The target is a DUF2170 family protein from Planctomycetota.

Target sequence: MRDTIEMSIMTTTANKPFFEALAAAIAPNSEFASVIPTETALTCAAPNDVPAIYEVTLDANNIYIALHTPDRWLSESVEADLMHTGDKLEELLEDELVELNASHTKYTFQHYRDDHLRYIFRTPISFEAESDLTSAVLIKQAADLLLAYQLAFVELGDMAGEDED

Starting minibinder sequence: NRYEIFGRAYRRFLALLRALFPGASEEELKRARRRFARRHGRSAVIRAASNPDALREGYRFVRELLSQ

Modelled complex:
């Protein structure tokens, strides 16, 4: 009676190995302040003592690469930087992906406020089935996008850290 | 307010590129500024906007980008 439902539940335990594989794939780039795989996320602390978290999560058939800014002023500083320079975040991210020799996938770059009034920048990567999470191609794609996030954001707004005075 | 200072430097840098490469489109010049900032750091854009001698090291890089 439960064969098909219980067998599909087995695939949800693949989440932690996926985050561990991602952590391994980005490890040669040590510019995050920490990299912590869990059952539900890969959590990467921003450098420069800023209270921001790069996070990779899974929801439905999407991998989400995200930057969480718990202080609204931090995310507003990023927006102010971009507005005054005239650079677009998607262009900065695409430039970093080119430098990483990443796939030519067209991404949708999202920015919104969550229910806790925190700004979130995120990008979905779609996949067909949970078994795809063991794919070296998908893991590399996610790793490249996560590294591109770090490289694009690290100099924007107050993400660079305070050093005036 | 410091982002306004960055913005002025970025616009001045773009004006310098426009003068040096008058055949390039605005999109090409903005891409060159992004790539220059990536290669040499955003502080290099600010320095080059205020001090033309600082542009010397990046000029060939920008010329190569725009000749593609």
């Amino acid at each position: 009676m439960r064969d098909t439902i219980e067998m599909s539940i087995m695939t949800t335990t693949a989440n932690k190995p996926f985050f561990e594989a991602l952590a391994a794939a980005i490890a040669p780039n040590s510019e995050f302040a920490s990299v912590i795989p869990t059952e539900t996320a890969l959590t990467c602390a921003a450098p420069n003592d800023v209270p921001a978290i790069y996070e990779v999560t899974l929801d439905a058939n999407n991998i989400y690469i995200a930057l969480h800014t718990p202080d609204r002023w931090l995310s507003e500083s990023v927006e102010a930087d971009l507005m005054h320079t005239g650079d677009k975040l998607e262009e900065l991210l695409e430039d970093e992906l080119v430098e990483l020799n990443a796939s030519h996938t067209k991404y949708t770059f999202q920015h919104y406020r969550d229910d806790h009034l925190r700004y979130i920048f995120r990008t979905p990567i779609s996949f067909e089935a949970e078994s795809d999470l063991t794919s070296a191609v998908l893991i590399k794609q996610a790793a490249d996008l996560l590294l591109a996030y770090q490289l694009a954001f690290v100099e924007l707004g107050d993400m660079a850290g305070e050093d005036e005075d | 307010n410091r982002y306004e200072i960055f913005g002025r430097a970025y616009r001045r840098f773009l004006a310098l590129l426009r003068a040096l490469f008058p055949g390039a489109s605005e999109e090409e010049l903005k891409r060159a500024r992004r790539r220059f900032a990536r290669r040499h750091g955003r502080s290099a854009v600010i320095r080059a906007a205020s001090n033309p001698d600082a542009l010397r090291e990046g000029y060939r890089f920008v010329r190569e980008l725009l000749s593609q």

Every structure and outcome here is computed, and none has been checked by experiment.

How would you characterise the impact of the binder substitution E4->D on the bound state?

Prediction: The bound state is destabilised, so the starting design remains the running best. In helix 1, E4 rests against the target's H84, whereas the shorter D4 hydrogen-bonds to it. The new bond may not make up for the lost packing, and aspartate also suits helices less well.

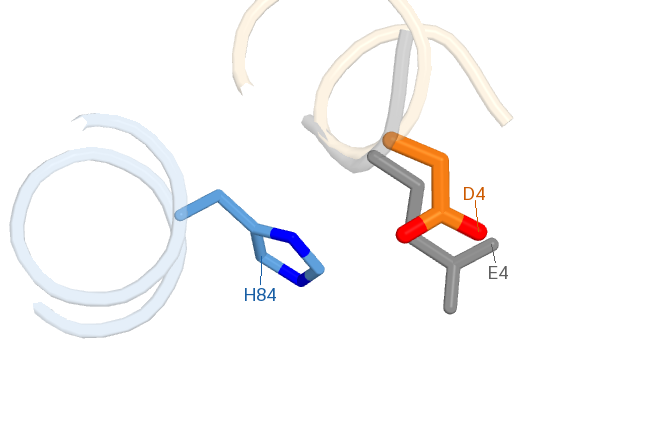
E4->D beside the target's H84, with the old side chain gray, the new one orange and target residues blue. Throughout, dashed lines are the polar contacts of just the one model drawn; some don't hold up in repeat predictions, and the text doesn't count them.

Might a mutant with R2->A, E4->Q, G7->R and R42->Q be expected to bind the target more poorly?

Prediction: Yes, far poorer binding is expected, and no reliable complex emerges. The substitutions remove the charges that pair R2 with the target's D158 and R42 with its D81. They also put a long side chain where G7 only grazes the target's H84 and T85. Lost attraction or crowding could be responsible.

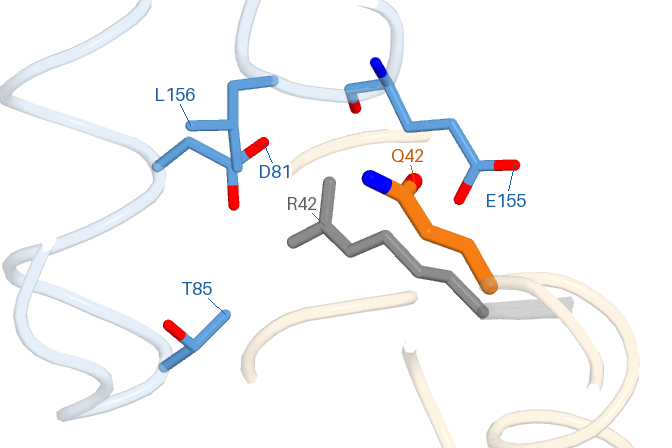
R42->Q overlaid on the earlier pose, with the target's D81, T85, E155 and L156.

What is R34->M likely to do to binding?

Prediction: Likely diminish it greatly, leaving no dependable binding mode. From helix 2, R34 lies against the target's D87, E91 and L92 and forms salt bridges with E91 and D95. Methionine offers a long, flexible chain without the charge, which suggests that packing alone cannot hold this acidic patch.

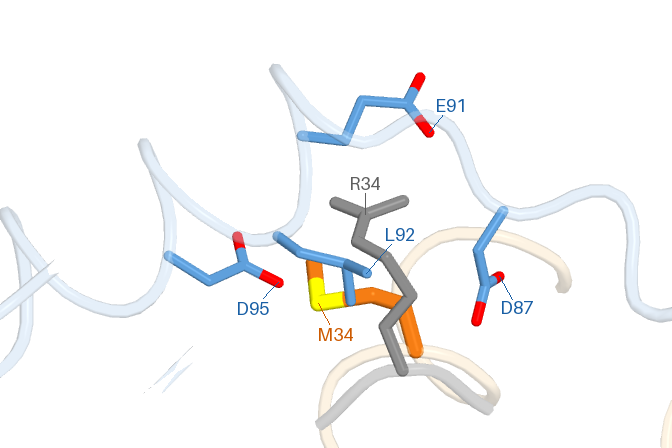
R34->M overlaid on the earlier pose, with the target's D87, E91, L92 and D95.

How does R35->Y affect the bound state?

Prediction: It is strongly destabilised, and the binder cannot be placed with confidence. R35, also in helix 2, forms a salt bridge with the target's E99. A neutral, rigid ring cannot reproduce that pairing, which probably accounts for the loss.

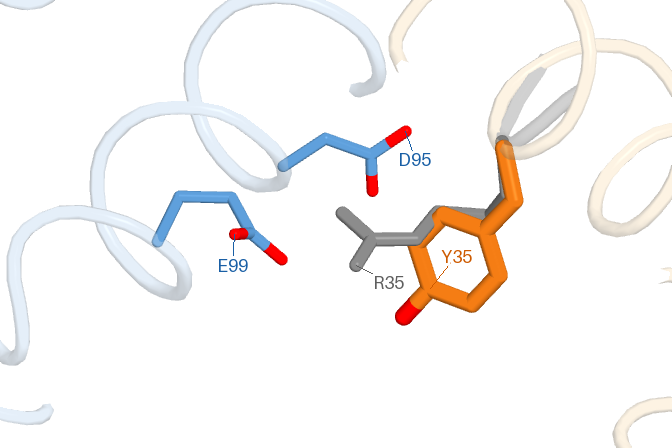
R35->Y overlaid on the earlier pose, with the target's D95 and E99.

Might the Y3->L mutant be expected to bind more poorly?

Prediction: Yes, poorer binding is expected. Y3 in helix 1 nestles against the target's S77, A80, D81, H84 and G157, and hydrogen-bonds to the side chain and backbone of D158. Leucine keeps only A80, D81 and H84, so it appears too short to span the site.

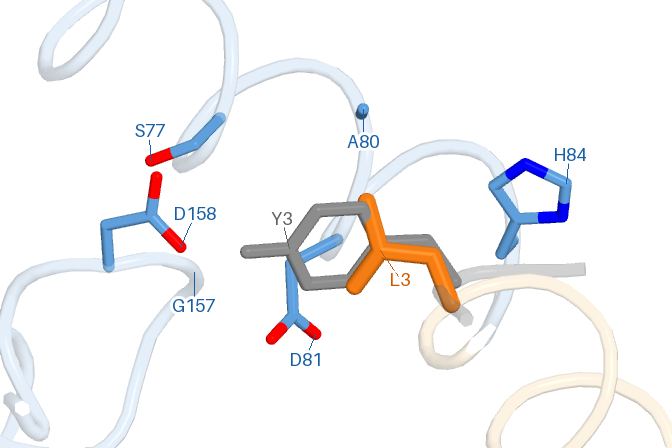
Y3->L among the target's S77, A80, D81, H84, G157 and D158.

What are R2->K, R34->M, R38->D and R42->Y together likely to do to binding?

Prediction: Likely diminish it, with the binder adopting a different pose. K2 trades the target's D158 for contact with T85 and a salt bridge to D87. M34 moves to the target's W73 and E76, and Y42 to M83 and H84. D38 finds no lasting partner, whereas R38 paired with the target's E96 and E99. Losing so much positive charge plausibly undoes the original arrangement.

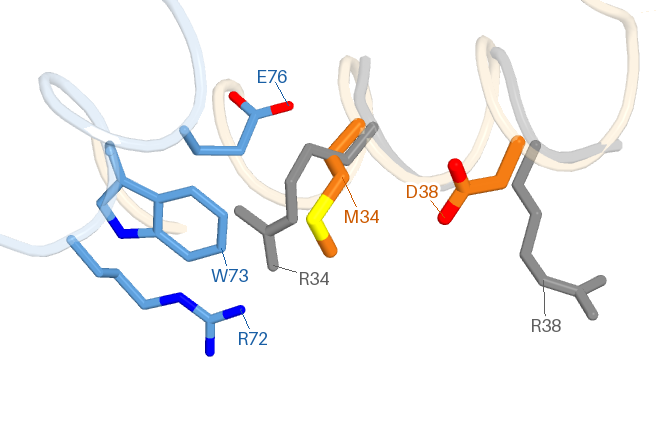
R34->M and R38->D, with the old binder overlaid on the new pose, near the target's R72, W73 and E76.

How would you characterise the impact of R2->I, Y3->F, R34->Q and R35->L on the bound state?

Prediction: It is severely destabilised, with no trustworthy pose. The mutant removes the charges facing the target's D158, E91, D95 and E99, along with the Y3 hydroxyl. Replacing R34 or R35 alone was already very damaging, so this result says little about phenylalanine at position 3.

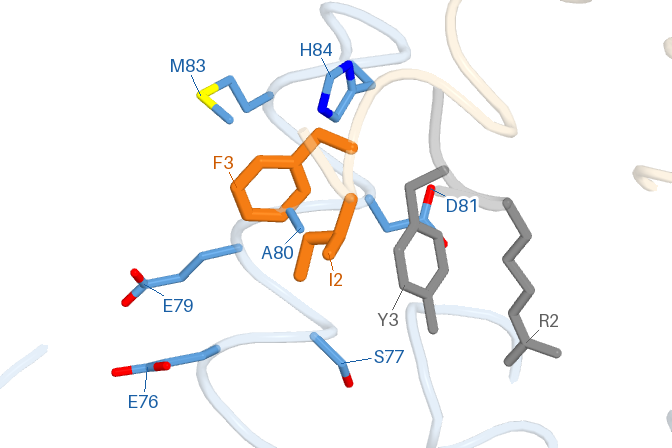
Y3->F and R2->I overlaid on the earlier pose, near target residues including S77, A80, D81 and H84.

Might a mutant with R2->N, Y3->K, G7->L and R33->S be expected to bind more poorly?

Prediction: Yes, much poorer binding is expected, and its placement is unresolved. Helix 1 loses the ring at position 3 and its charge pairing with the target's D158, while gaining bulk at position 7. In helix 2, serine is unlikely to replace R33's bonds to the target's D87 and the T85 backbone. These effects cannot be separated.

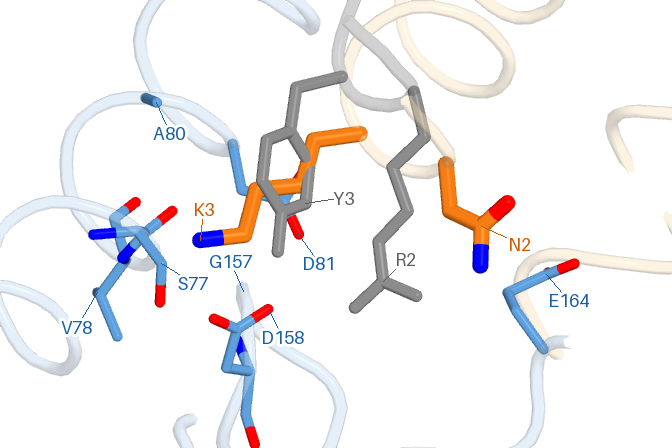
Y3->K and R2->N overlaid on the earlier pose, near target residues including S77, D81, G157 and D158.

What are Y3->W, E4->P, R33->G and R34->K likely to do to binding?

Prediction: Likely diminish it sharply, as no convincing complex forms. Tryptophan enlarges the ring beside the target's H84, proline and glycine may unsettle their helices, and R33's salt bridge to the target's D87 is removed. With so much changed, it remains open whether lysine could serve at position 34.

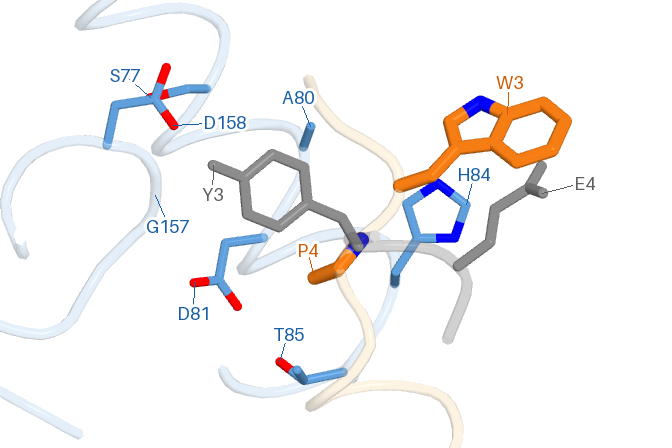
Y3->W and E4->P overlaid on the earlier pose, near target residues including D81, H84, T85 and D158.

How do Y3->F and I5->R together affect the bound state?

Prediction: It is stabilised, and this mutant becomes the running best. F3 keeps the ring's contacts with the target's S77, A80, D81, H84 and G157, while the hydrogen bonds to D158 disappear and so seem dispensable. Elsewhere, R35 gains a salt bridge to the target's D95. Neither I5 nor R5 makes lasting contact, though added positive charge may suit an acidic target. Neither substitution can take the credit alone.

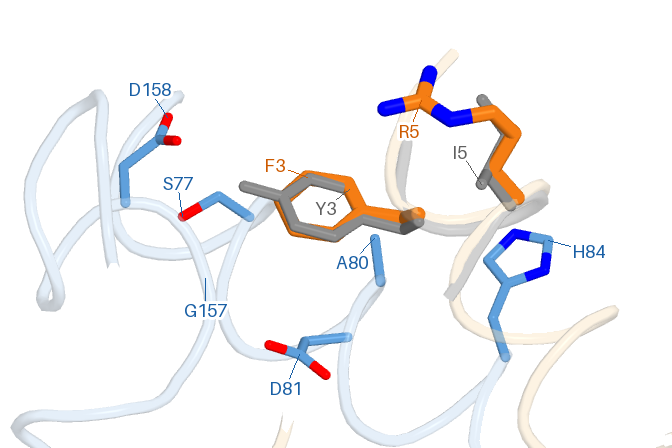
Y3->F and I5->R, with the target's S77, A80, D81, H84, G157 and D158.

Might a mutant with R11->Q, R33->I, R38->Y and R42->E be expected to bind more poorly?

Prediction: Yes, far more poorly, with no credible pose. R11 only brushes the target's H84 in the running best, but R33 pairs with its D87, R38 with E96 and E99, and R42 with D81. Those charges all go, and E42 in helix 3 may actively repel D81.

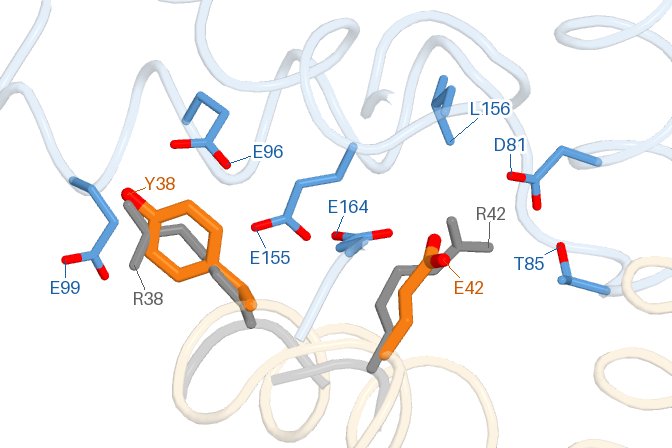
R42->E and R38->Y overlaid on the earlier pose, near target residues including D81, E96, E99 and E155.

What is R35->K likely to do to binding?

Prediction: Likely little or nothing, and the running best keeps R35. Arginine lies against the target's D95 and bridges to both D95 and E99, while lysine retains the D95 salt bridge. Taken with the tyrosine result, this suggests that positive charge matters more here than its exact partners.

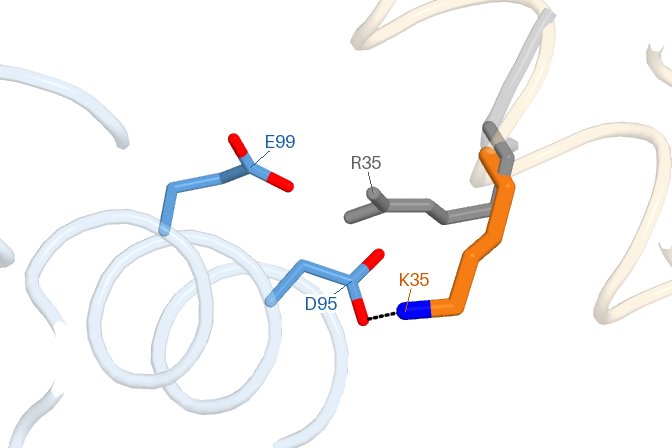
R35->K beside the target's D95 and E99.

How would you characterise the impact of R11->H on the bound state?

Prediction: It is stabilised, and H11 joins the running best. R11 makes only glancing contact with the target's H84, whereas histidine hydrogen-bonds to that residue's backbone. The binder's Y10 also gains packing and a hydrogen bond with the target's D87. These gains apparently outweigh the loss of R33's bond to the target's T85 backbone, R34's contact with L92 and R35's salt bridge to D95.

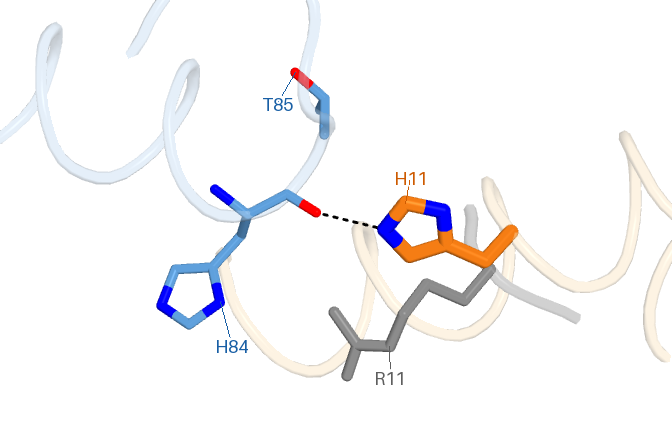
R11->H beside the target's H84 and T85.

Might a mutant with E4->K, G7->A, Y10->V and R42->L be expected to bind more poorly?

Prediction: Yes, much poorer binding is expected, and the modelled pose is unreliable. Positions 4 and 7 both change beside the target's H84. Valine lacks the reach and hydroxyl that Y10 uses at the target's T85 and D87, and leucine cannot form R42's salt bridge with D81. Any of these could contribute.

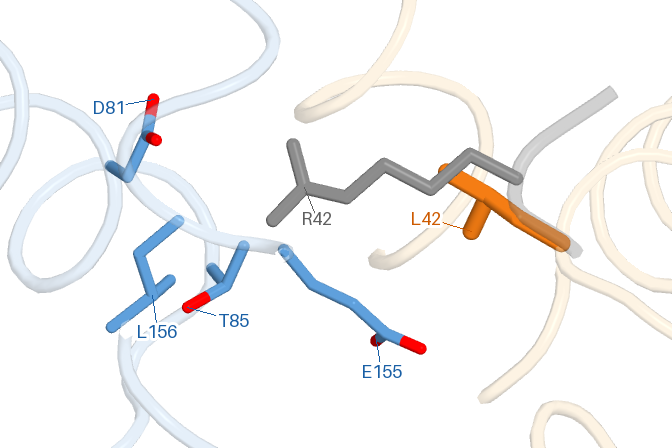
R42->L with the target's D81, T85, E155 and L156.

What is R34->P likely to do to binding?

Prediction: Likely diminish it greatly, leaving the binder without a well-defined position. Like methionine, proline forfeits the salt bridges to the target's E91 and D95. It may also distort helix 2, which carries several of the other charged contacts.

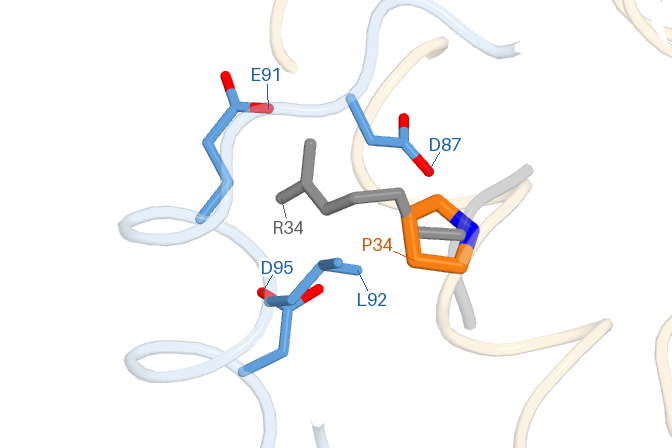
R34->P overlaid on the earlier pose, with the target's D87, E91, L92 and D95.

How does S43->A affect the bound state?

Prediction: It is essentially unaltered, and the running best stays as it is. Neither serine nor alanine at this helix 3 position has a consistent partner on the target, so there is probably little to gain or lose.

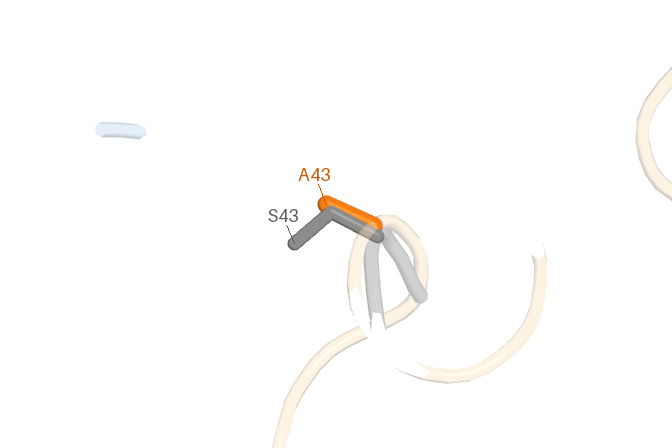
S43->A, with no target residue close enough to be drawn.

Might a mutant with R38->K, H40->R, S43->A and S67->A be expected to bind more poorly?

Prediction: No; it should bind better, and all four substitutions enter the running best. K38 keeps R38's salt bridge to the target's E96 and adds a hydrogen bond to the L151 backbone. Positions 40, 43 and 67 make no lasting contact before or after. The new bond is a plausible cause, but extra charge from R40 or helix stabilisation by the alanines could also help.

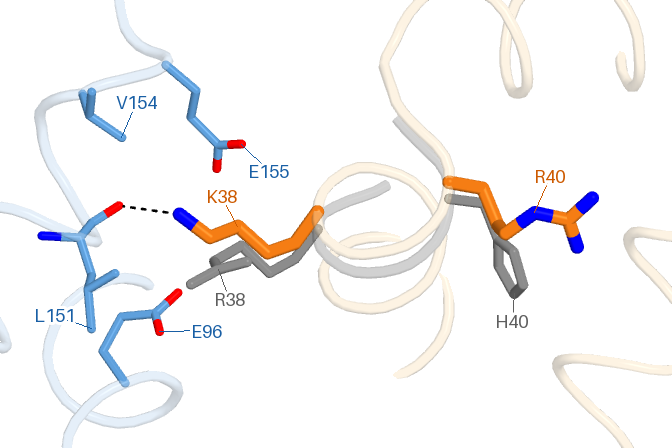
R38->K and H40->R, with the target's E96, L151, V154 and E155.

What is K38->Y likely to do to binding?

Prediction: Likely diminish it greatly, so K38 stays. Tyrosine settles against the target's L92 and E155 but gives up the E96 salt bridge and the L151 backbone bond. The binder's R35 also loses a salt bridge to E96. Packing seems a poor exchange for charge pairing here.

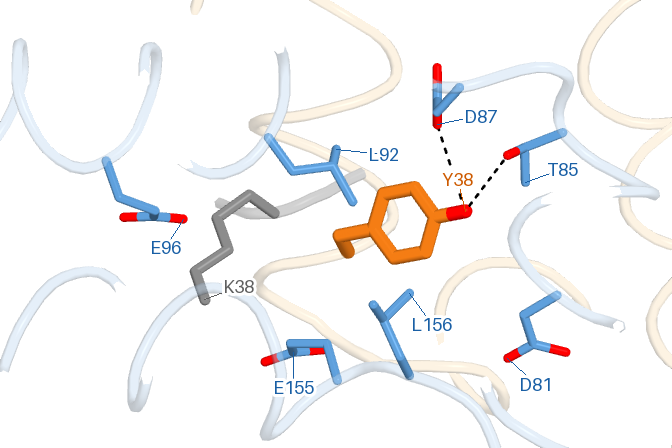
K38->Y near target residues including L92, E96, E155 and L156.

How would you characterise the impact of F3->A on the bound state?

Prediction: It is destabilised, and F3 is retained. The ring touches the target's S77, D81, H84 and G157, while alanine reaches A80, D81 and H84. Leucine likewise missed S77 and G157, which supports the idea that the site needs an aromatic ring's reach.

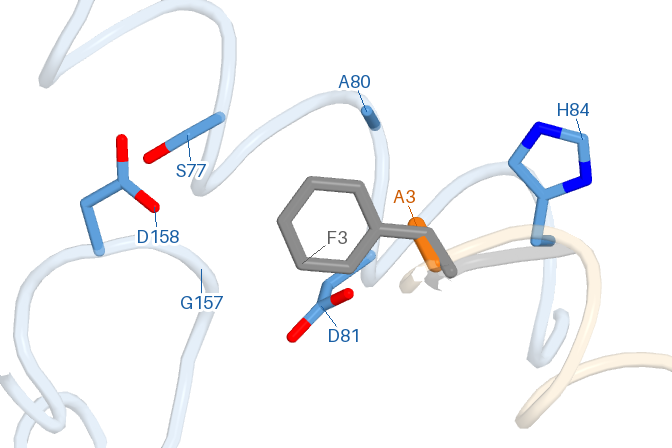
F3->A among the target's S77, A80, D81, H84, G157 and D158.

The best design overall carries Y3->F, I5->R, R11->H, R38->K, H40->R, S43->A and S67->A. It has a confidently modelled interface and is predicted to bind far better than the starting design.

Final sequence: NRFERFGRAYHRFLALLRALFPGASEEELKRARRRFAKRRGRAAVIRAASNPDALREGYRFVRELLAQ

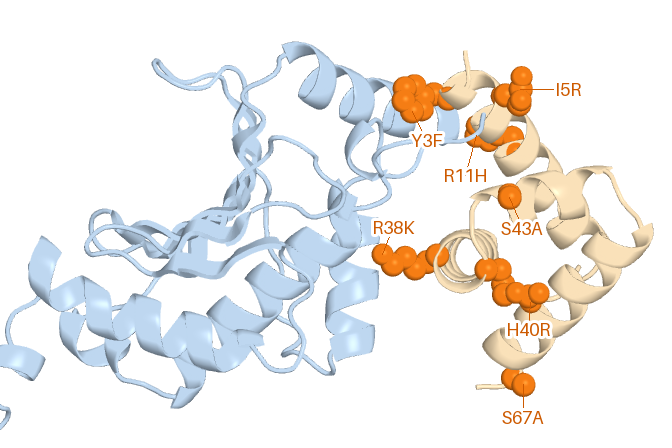
The final complex, with the target pale blue, the binder pale orange and side chains that differ from the start as orange spheres.

The predictions favor a binder that meets this target's acidic surface with long, positively charged side chains. The clearest cases lie in helix 2: R34 facing the target's E91 and D95, arginine or lysine at 35 near D95, E96 and E99, and K38 reaching E96 and the L151 backbone. R2, R33 and R42 pair with the target's D158, D87 and D81 respectively, though none was changed alone.

Helix 1 supplies a fitted surface around the target's H84 and T85. Here the predictions favor an aromatic ring at position 3, glutamate over aspartate at 4, and histidine at 11 to bond with the H84 backbone. F6 and Y10 cover the target's T85, and Y10 also hydrogen-bonds to D87.

They argue against shrinking position 3, against methionine or proline at 34, against tyrosine at 35 or 38, and against stripping several positive charges from the interface at once.